# A helical minibinder against a DUF1573 domain protein

The starting design is a helical minibinder of 75 residues that rests against loops and nearby strands of its target, a DUF1573 domain-containing protein from Flavobacteriia. All structures and outcomes here are computed predictions, untested by experiment.

Target sequence, possibly one domain of the protein: MKNVLFVFLSILFFSCSEDKNVEIGQKTSIQINPIFDGGKVLLGEEIHATFKVKNDGKYPLIISEVKGSCSCTIADYPDEPISPGKTETIYATVKTENASVGMLSKEVRVVANTDPSITVLKINAEVIRK

Starting binder: QSYYREMRKLMKEGAKEGDVERYLKKMERYRERLGRKFLSFLTLFLTDAEENGLSEEKIEEIERYIREVAAELAA

This is the structural model for those sequences.
Amino acid sequence: MKNVLFVFLSILFFSCSEDKNVEIGQKTSIQINPIFDGGKVLLGEEIHATFKVKNDGKYPLIISEVKGSCSCTIADYPDEPISPGKTETIYATVKTENASVGMLSKEVRVVANTDPSITVLKINAEVIRK
Amino acid sequence: QSYYREMRKLMKEGAKEGDVERYLKKMERYRERLGRKFLSFLTLFLTDAEENGLSEEKIEEIERYIREVAAELAA
Repeated sequence: MKNVLFVFLSILFFSCSEDKNVEIGQKTSIQINPIFDGGKVLLGEEIHATFKVKNDGKYPLIISEVKGSCSCTIADYPDEPISPGKTETIYATVKTENASVGMLSKEVRVVANTDPSITVLKINAEVIRK
Repeated sequence: QSYYREMRKLMKEGAKEGDVERYLKKMERYRERLGRKFLSFLTLFLTDAEENGLSEEKIEEIERYIREVAAELAA
């Protein structure tokens, strides 16, 4: 009777190799400094922000969308896929003519074939008067 | 080229309208031109479809297509 128990004990080995969510598709990795420091800016002047976007993964990096918050206009971002190891630049402009004096922070959202798919960037500045 | 911009347009429209079969058929035209990059674009389409809340059935359709494309590129 003890030998039957050993047979049942060997059945307890887990078949846990199934249904692990295998990554579907080709996701790569963004390397980016997410903060642009605009420093002190006179009220009414523009902030010209740049973000260096490096593909530090193994698949082509495709930027689907780049969107700024209010008064932040995306001036340019890469249209072509970014090859592994390559760096490209996102350009954004913040208008301060309607800003309050003091600290300003604007968001830029980047959607790409990465995990997570949304990367949040910030443009910070201190708006001052003359 | 303009076909990168067109692929992004198709991905976003397909994920928003939810007619996955129709939009995958439109994207197929760019498969040979894009080569390996085509899988990266399809990955974005899957991401957009998930974010737009497409049904599990439609998500599985995109995933199945991605697997088929990946298998063919590996051959």

Helix 3 of the binder forms the middle of the interface, covering the target's Gly25 to Lys27, Pro60, Ile62 and Asn113. On one side, helix 1 meets the target loop from Asp79 to Pro81. On the other, helix 4 leans on target Ile24. Each trial mutates the baseline, meaning the best design so far.

## Helices 1 and 3 and the loops they face

Trial 1 is T43M. In helix 3, the binder's Thr43 lies against target Gly25, Gln26, Lys27 and Asn113, and hydrogen-bonds to the Gln26 backbone. Relative to the baseline, the mutation is predicted to harm binding. The model cannot place the variant reliably, but methionine may be too long for this spot, and it lacks threonine's polar hydroxyl.

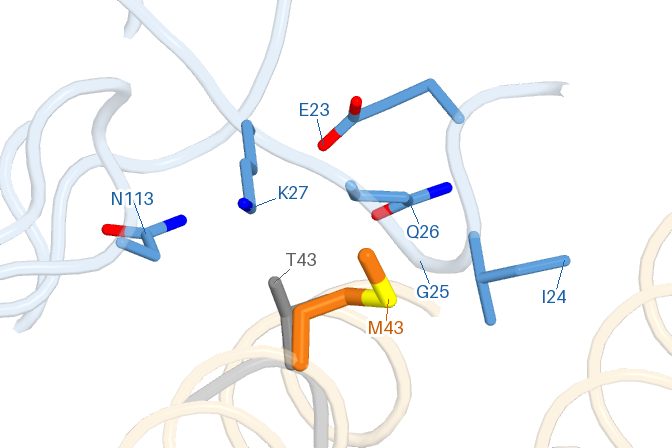
T43M overlaid on the earlier pose near target Gly25, Gln26 and Asn113, with the old side chain gray, the new one orange and target residues blue. These views use one predicted model apiece and draw its polar contacts as dashes; the text counts only contacts that most of the models share.

Trial 2, S40Q, changes a binder serine that touches target Ile62 and hydrogen-bonds to Gln26 and the backbone of Pro60. Against the baseline, predicted binding is weaker. No dependable pose emerges; perhaps glutamine holds its polar group too far out to reproduce serine's bonds.

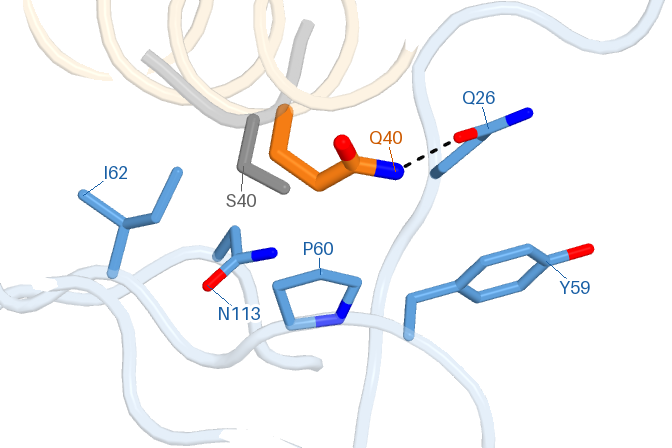
S40Q beside target Gln26, Pro60 and Ile62.

Trial 3 is R8L, in helix 1, where binder Arg8 rests on target Asp79 and hydrogen-bonds to its backbone. Per the model, the mutation probably lowers affinity. The new pose is uncertain, but a leucine side chain cannot donate that hydrogen bond, which is a plausible cost.

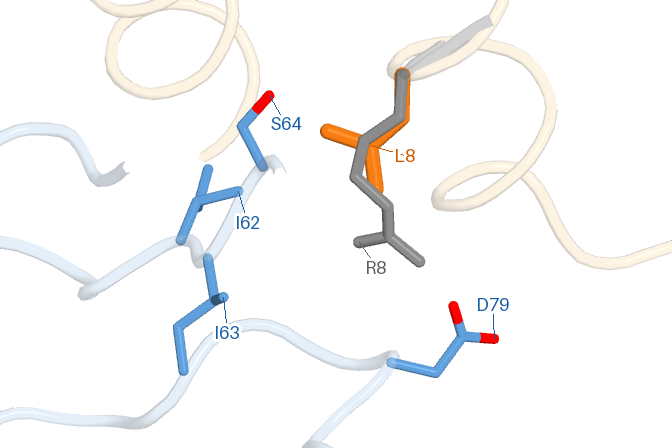
R8L overlaid on the earlier pose, with target Ile63, Ser64 and Asp79.

Trial 4 makes R36Y+T43S+L46Y along helix 3. Binder Arg36 grazes target Gln26, Thr43 holds the target loop around that residue, and Leu46 contacts target Ile24. This binder is expected to be looser than the baseline. With three mutations and no trustworthy pose, the cause cannot be assigned.

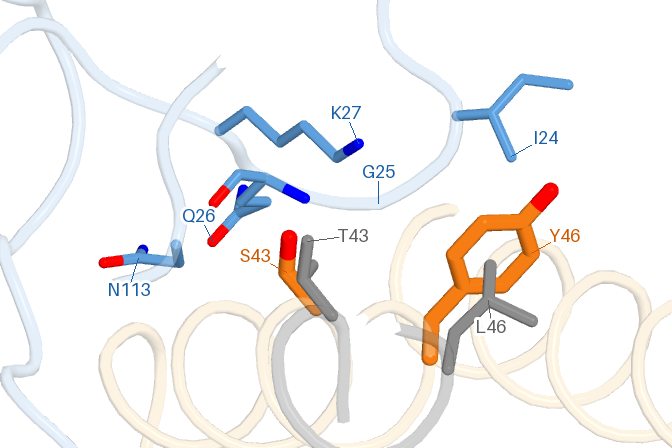
T43S and L46Y near target Ile24 to Lys27 and Asn113.

Trial 5, F41L, replaces the binder ring that spans target Ile62 and Pro81. The change is predicted to be detrimental to binding. Its geometry is unresolved, though the smaller leucine may be unable to cover both nonpolar side chains at once.

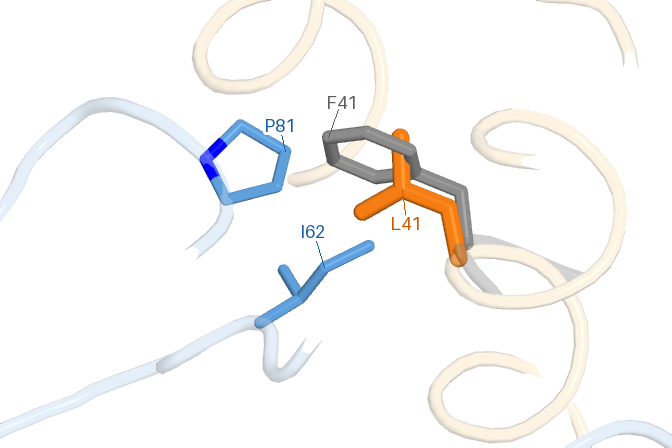
F41L with target Ile62 and Pro81.

Trial 6 is R36E+T43S+E63A. Binder Arg36 and Thr43 face the target's Gln26 loop as before, while Glu63, in helix 4, lies on target Ile24. Variant and baseline come out about equivalent in the model, so the starting design stays. Glu36 only brushes target Gln26, Ser43 keeps just target Gly25, and Ala63 hardly reaches target Ile24. Threonine's fuller contacts thus seem dispensable, unless another mutation compensates.

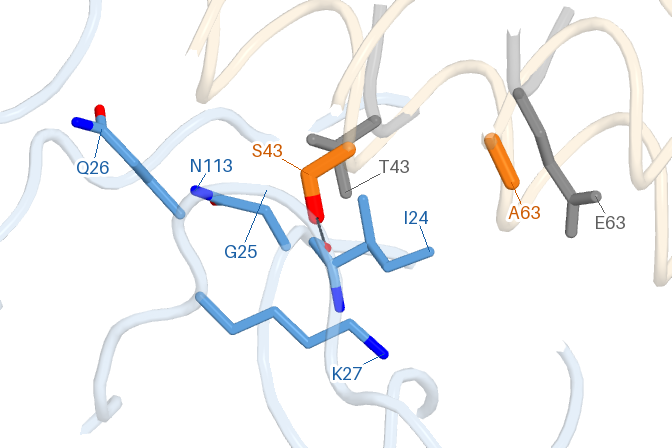
T43S and E63A near target Ile24, Gly25 and Gln26.

Trial 7, R8K+L46Y, changes the binder arginine bonded to the backbone of target Asp79 and the leucine on target Ile24. According to the model, the pair probably boosts affinity, and it enters the baseline. Tyr46 remains on target Ile24, while Lys8 hydrogen-bonds to the target backbone at Ile63, Pro78 and Asp79. Lysine's compact ammonium group appears to fit a cluster of carbonyl oxygens. That is an attractive explanation, although this trial does not separate it from the tyrosine's contribution.

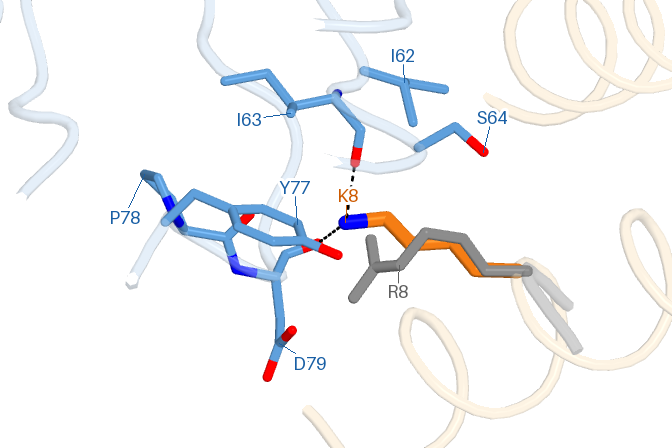
R8K among target Ile63, Pro78 and Asp79.

## Around the target's Pro81

Trial 8 is K37D. Binder Lys37, in helix 3, lies against target Pro60 and Pro81. The variant is predicted to bind more tightly than the baseline and is carried forward. Asp37 touches the same prolines, so the contacts do not explain the gain.

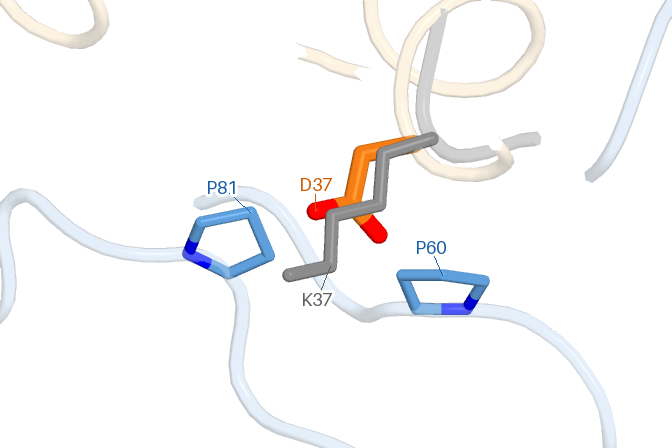
K37D beside target Pro60 and Pro81.

Trial 9 combines Q1E+Y4L+Y46I. Binder Gln1 skims target Glu80, Tyr4 covers target Asp79, Glu80 and Pro81, and Tyr46 sits on target Ile24. Relative to the baseline, the set is predicted to be highly detrimental. No reliable pose is available. Losing two aromatic rings could reduce packing, and Glu1 could repel the acidic target loop, but neither effect is isolated.

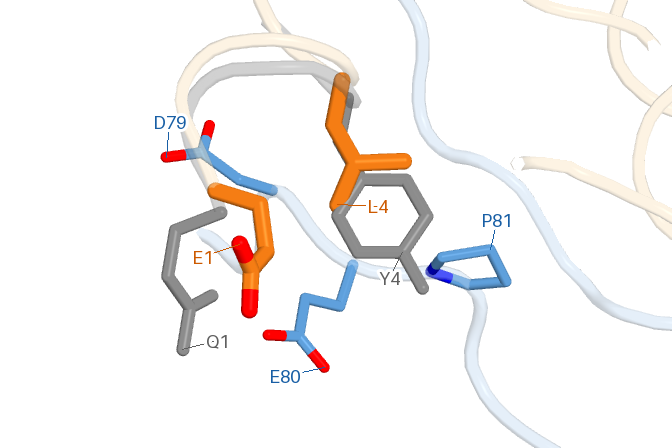
Y4L and Q1E near target Asp79, Glu80 and Pro81.

## Along helix 3 and its flanks

Trial 10, T47I, alters a binder threonine in helix 3 that only just reaches target Ser117. Compared with the baseline, modelled binding is stronger, and the mutation is kept. Ile47 settles against target Asn113 and Ser117. Isoleucine is branched like threonine but larger and nonpolar, so it probably fills space that was left open. Even polar target residues offer surfaces to pack against.

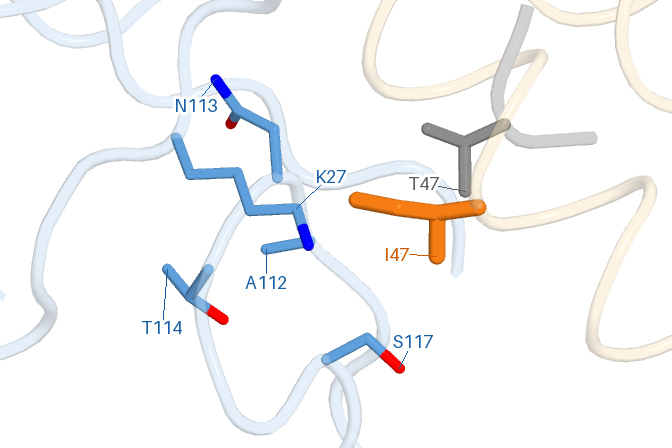
T47I with target Lys27, Asn113 and Ser117.

Trial 11 is M11I+T43D+E63K. Binder Met11 has no lasting target contact, Thr43 now touches target Gly25 and Gln26 and bonds to the latter's backbone, and Glu63 rests on target Ile24. Per the model, the combination probably raises affinity, and all three mutations join the baseline.

Asp43 lies against target Ile24 and Gly25 and hydrogen-bonds to the backbone of Gly25 and Gln26, plausibly because a short carboxylate suits the loop's NH groups. Lys63 still contacts target Ile24, and Ile11 makes no consistent contact. The pose also shifts: binder Tyr46 and Ile47 reach target Gly25, binder Leu39 and Ser40 lose contacts with target Gln26, and binder Lys12 trades a bond to the target's Ser64 backbone for a salt bridge with Glu65. The gain may belong to this whole rearrangement.

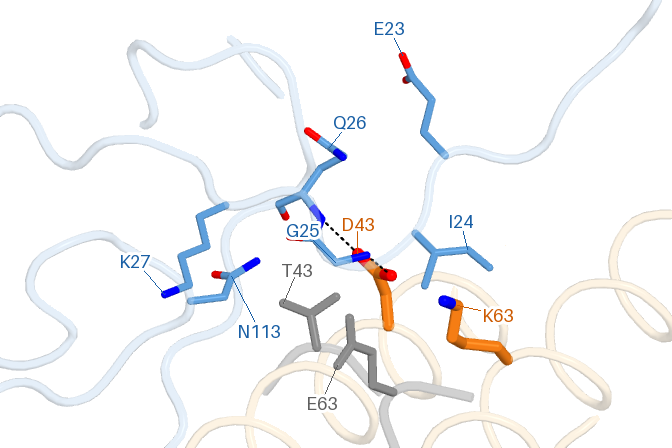
T43D and E63K around target Ile24, Gly25 and Gln26.

Trial 12 makes Q1P+E21D+S40L. The backbone of binder Gln1 hydrogen-bonds to target Asp79, Glu21 in helix 2 has no stable target contact, and Ser40 now simply rests on target Pro60. The variant is expected to bind on par with the baseline, which is retained. Pro1 meets target Glu80, Leu40 spans target Pro60 and Pro81, and binder Glu51 gains a hydrogen bond to target Ser117. There appears to be room for leucine, but added contacts need not improve a design.

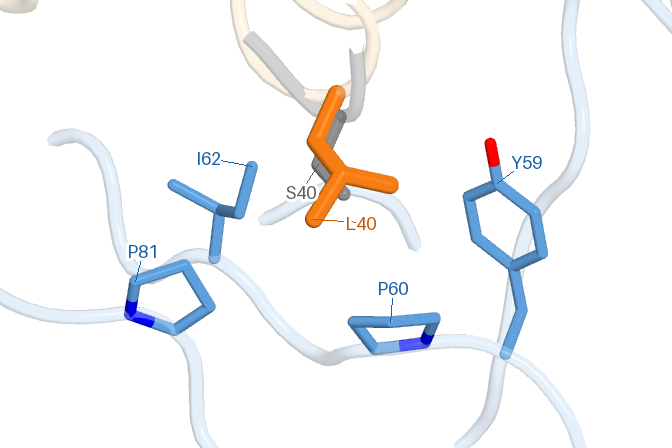
S40L near target Tyr59, Pro60, Ile62 and Pro81.

Trial 13 is K12I+S40L+D48M. Binder Lys12 forms the salt bridge with target Glu65, Ser40 touches target Pro60, and Asp48, in helix 3, has no regular partner on the target. The set is predicted to benefit binding and becomes the baseline. Ile12 lies against target Glu65, Leu40 again spans the two prolines, and Met48 reaches Val111 on a target strand. Elsewhere, binder Leu44 contacts target Ser64, and binder Lys16 comes near the similarly charged target Lys67. Since S40L brought no clear gain in its previous combination, the nonpolar contact of Met48 is a reasonable candidate, though K12I may matter too.

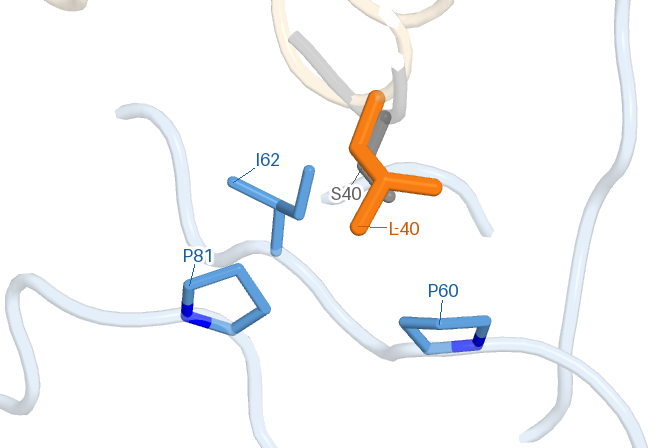
S40L with target Pro60, Ile62 and Pro81.

## Helix 1 and the target's Asp79 loop

Trial 14 is K8R+L40S+M48Q. Binder Lys8 bonds to the target backbone at Ile63, Pro78 and Asp79, Leu40 covers the target prolines, and Met48 touches target Val111. Against the baseline, predicted binding is far weaker. Arg8 forms a salt bridge with target Asp79 but keeps a backbone bond only to that residue. Ser40 makes just glancing contact, and Gln48 hydrogen-bonds to target Ser64 instead of covering Val111. The new polar interactions apparently do not repay the lost backbone bonds and nonpolar packing.

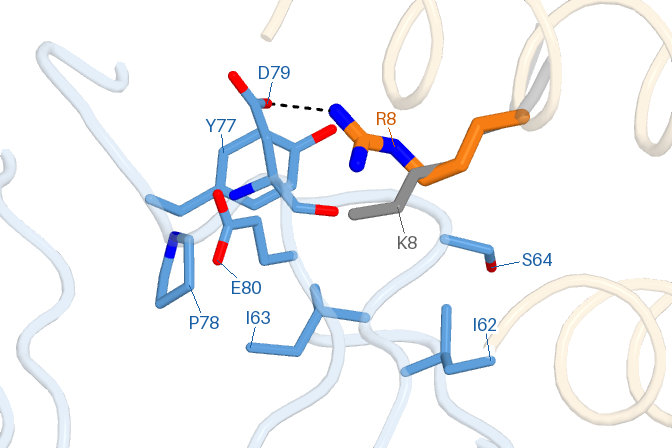
K8R among target Ile63, Ser64 and Tyr77 to Glu80.

Trial 15, Y4W, changes the binder ring lying across target Asp79, Glu80 and Pro81. The model suggests that it lowers affinity. Trp4 touches the same residues, but binder Asp37 and Leu40 both lose contact with target Pro81. The larger ring may keep its own place at its neighbours' expense.

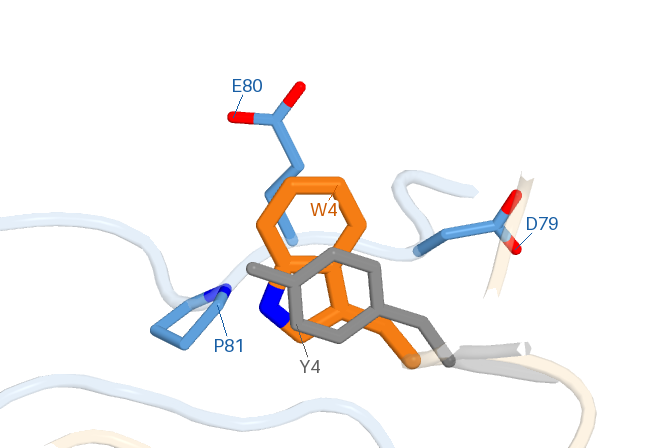
Y4W against target Asp79, Glu80 and Pro81.

Trial 16 combines Y4H+K16H+A74P. Binder Tyr4 covers that same loop, Lys16 sits near target Lys67, and Ala74, in helix 4, has no persistent target contact. Computed binding is about level with the baseline, so the mutations are not adopted. His4 keeps target Asp79 and Glu80 but not Pro81, neither His16 nor Pro74 steadily engages the target, and binder Lys8 loses its packing against target Ile63. Relief of charge repulsion might offset the reduced packing, or each effect may simply be small.

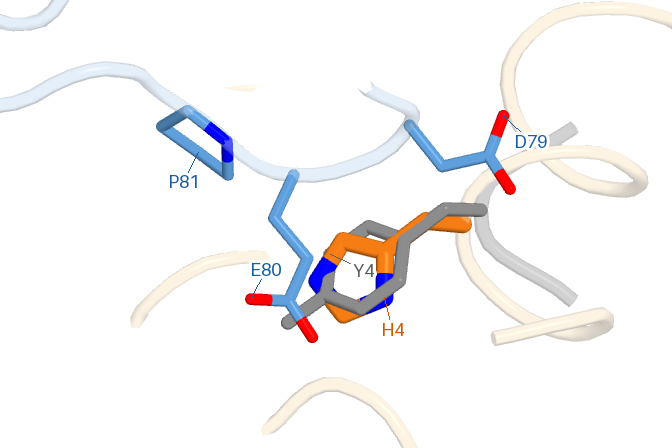
Y4H beside target Asp79, Glu80 and Pro81.

Trial 17 is K8Y. Besides its backbone hydrogen bonds, binder Lys8 lies against target Ile63, Ser64 and Asp79. Relative to the baseline, the mutation is predicted to harm binding greatly. Tyr8 adds contact with target Ile62 and keeps the Asp79 bond, but loses those to Ile63 and Pro78. Binder Arg5 gains hydrogen bonds to target Tyr77, while binder Phe41 comes away from target Ile62 and Pro81. The ring probably both replaces the ammonium group poorly and disturbs the adjacent packing.

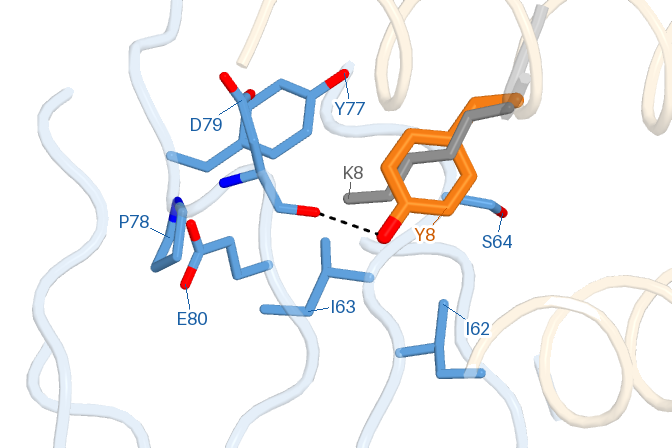
K8Y among target Ile62, Ile63, Ser64, Pro78 and Asp79.

## The interface as a whole

The best design is the one from trial 13, which is predicted to bind far better than the start. It carries R8K+M11I+K12I+K37D+S40L+T43D+L46Y+T47I+D48M+E63K.

Final binder: QSYYREMKKLIIEGAKEGDVERYLKKMERYRERLGRDFLLFLDLFYIMAEENGLSEEKIEEIKRYIREVAAELAA

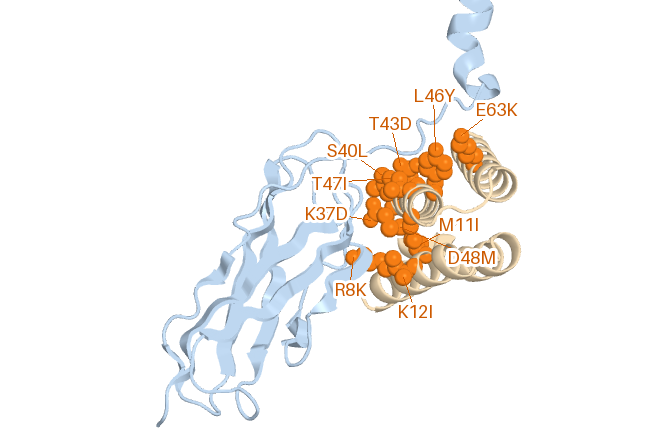
The final complex, with the target pale blue, the binder pale orange and side chains that differ from the start as orange spheres.

On helix 1, the predictions favor lysine at binder position 8, where it can bond to the target backbone at Ile63, Pro78 and Asp79. Beside it, a moderately sized ring such as Tyr4 covers the loop, and binder Arg5 pairs with target Asp79.

On helix 3, they favor nonpolar coverage: Phe41 over target Ile62 and Pro81, and Ile47, which ends up against target Gly25 and Lys27. Aspartate is preferred to lysine at position 37, for unclear reasons. Other choices have support only in combination: Leu40 on the target prolines, Met48 on target Val111, a short hydrogen-bond acceptor such as Asp43 at the backbone of target Gly25 and Gln26, and Tyr46, which joins helix 4 around target Ile24.

The predictions argue against leucine or tyrosine at binder position 8, tryptophan at 4, glutamine at 40, leucine at 41 and methionine at 43. Overall, they favor compact polar groups where the target exposes its backbone, with nonpolar side chains that fill the space between without displacing their neighbours.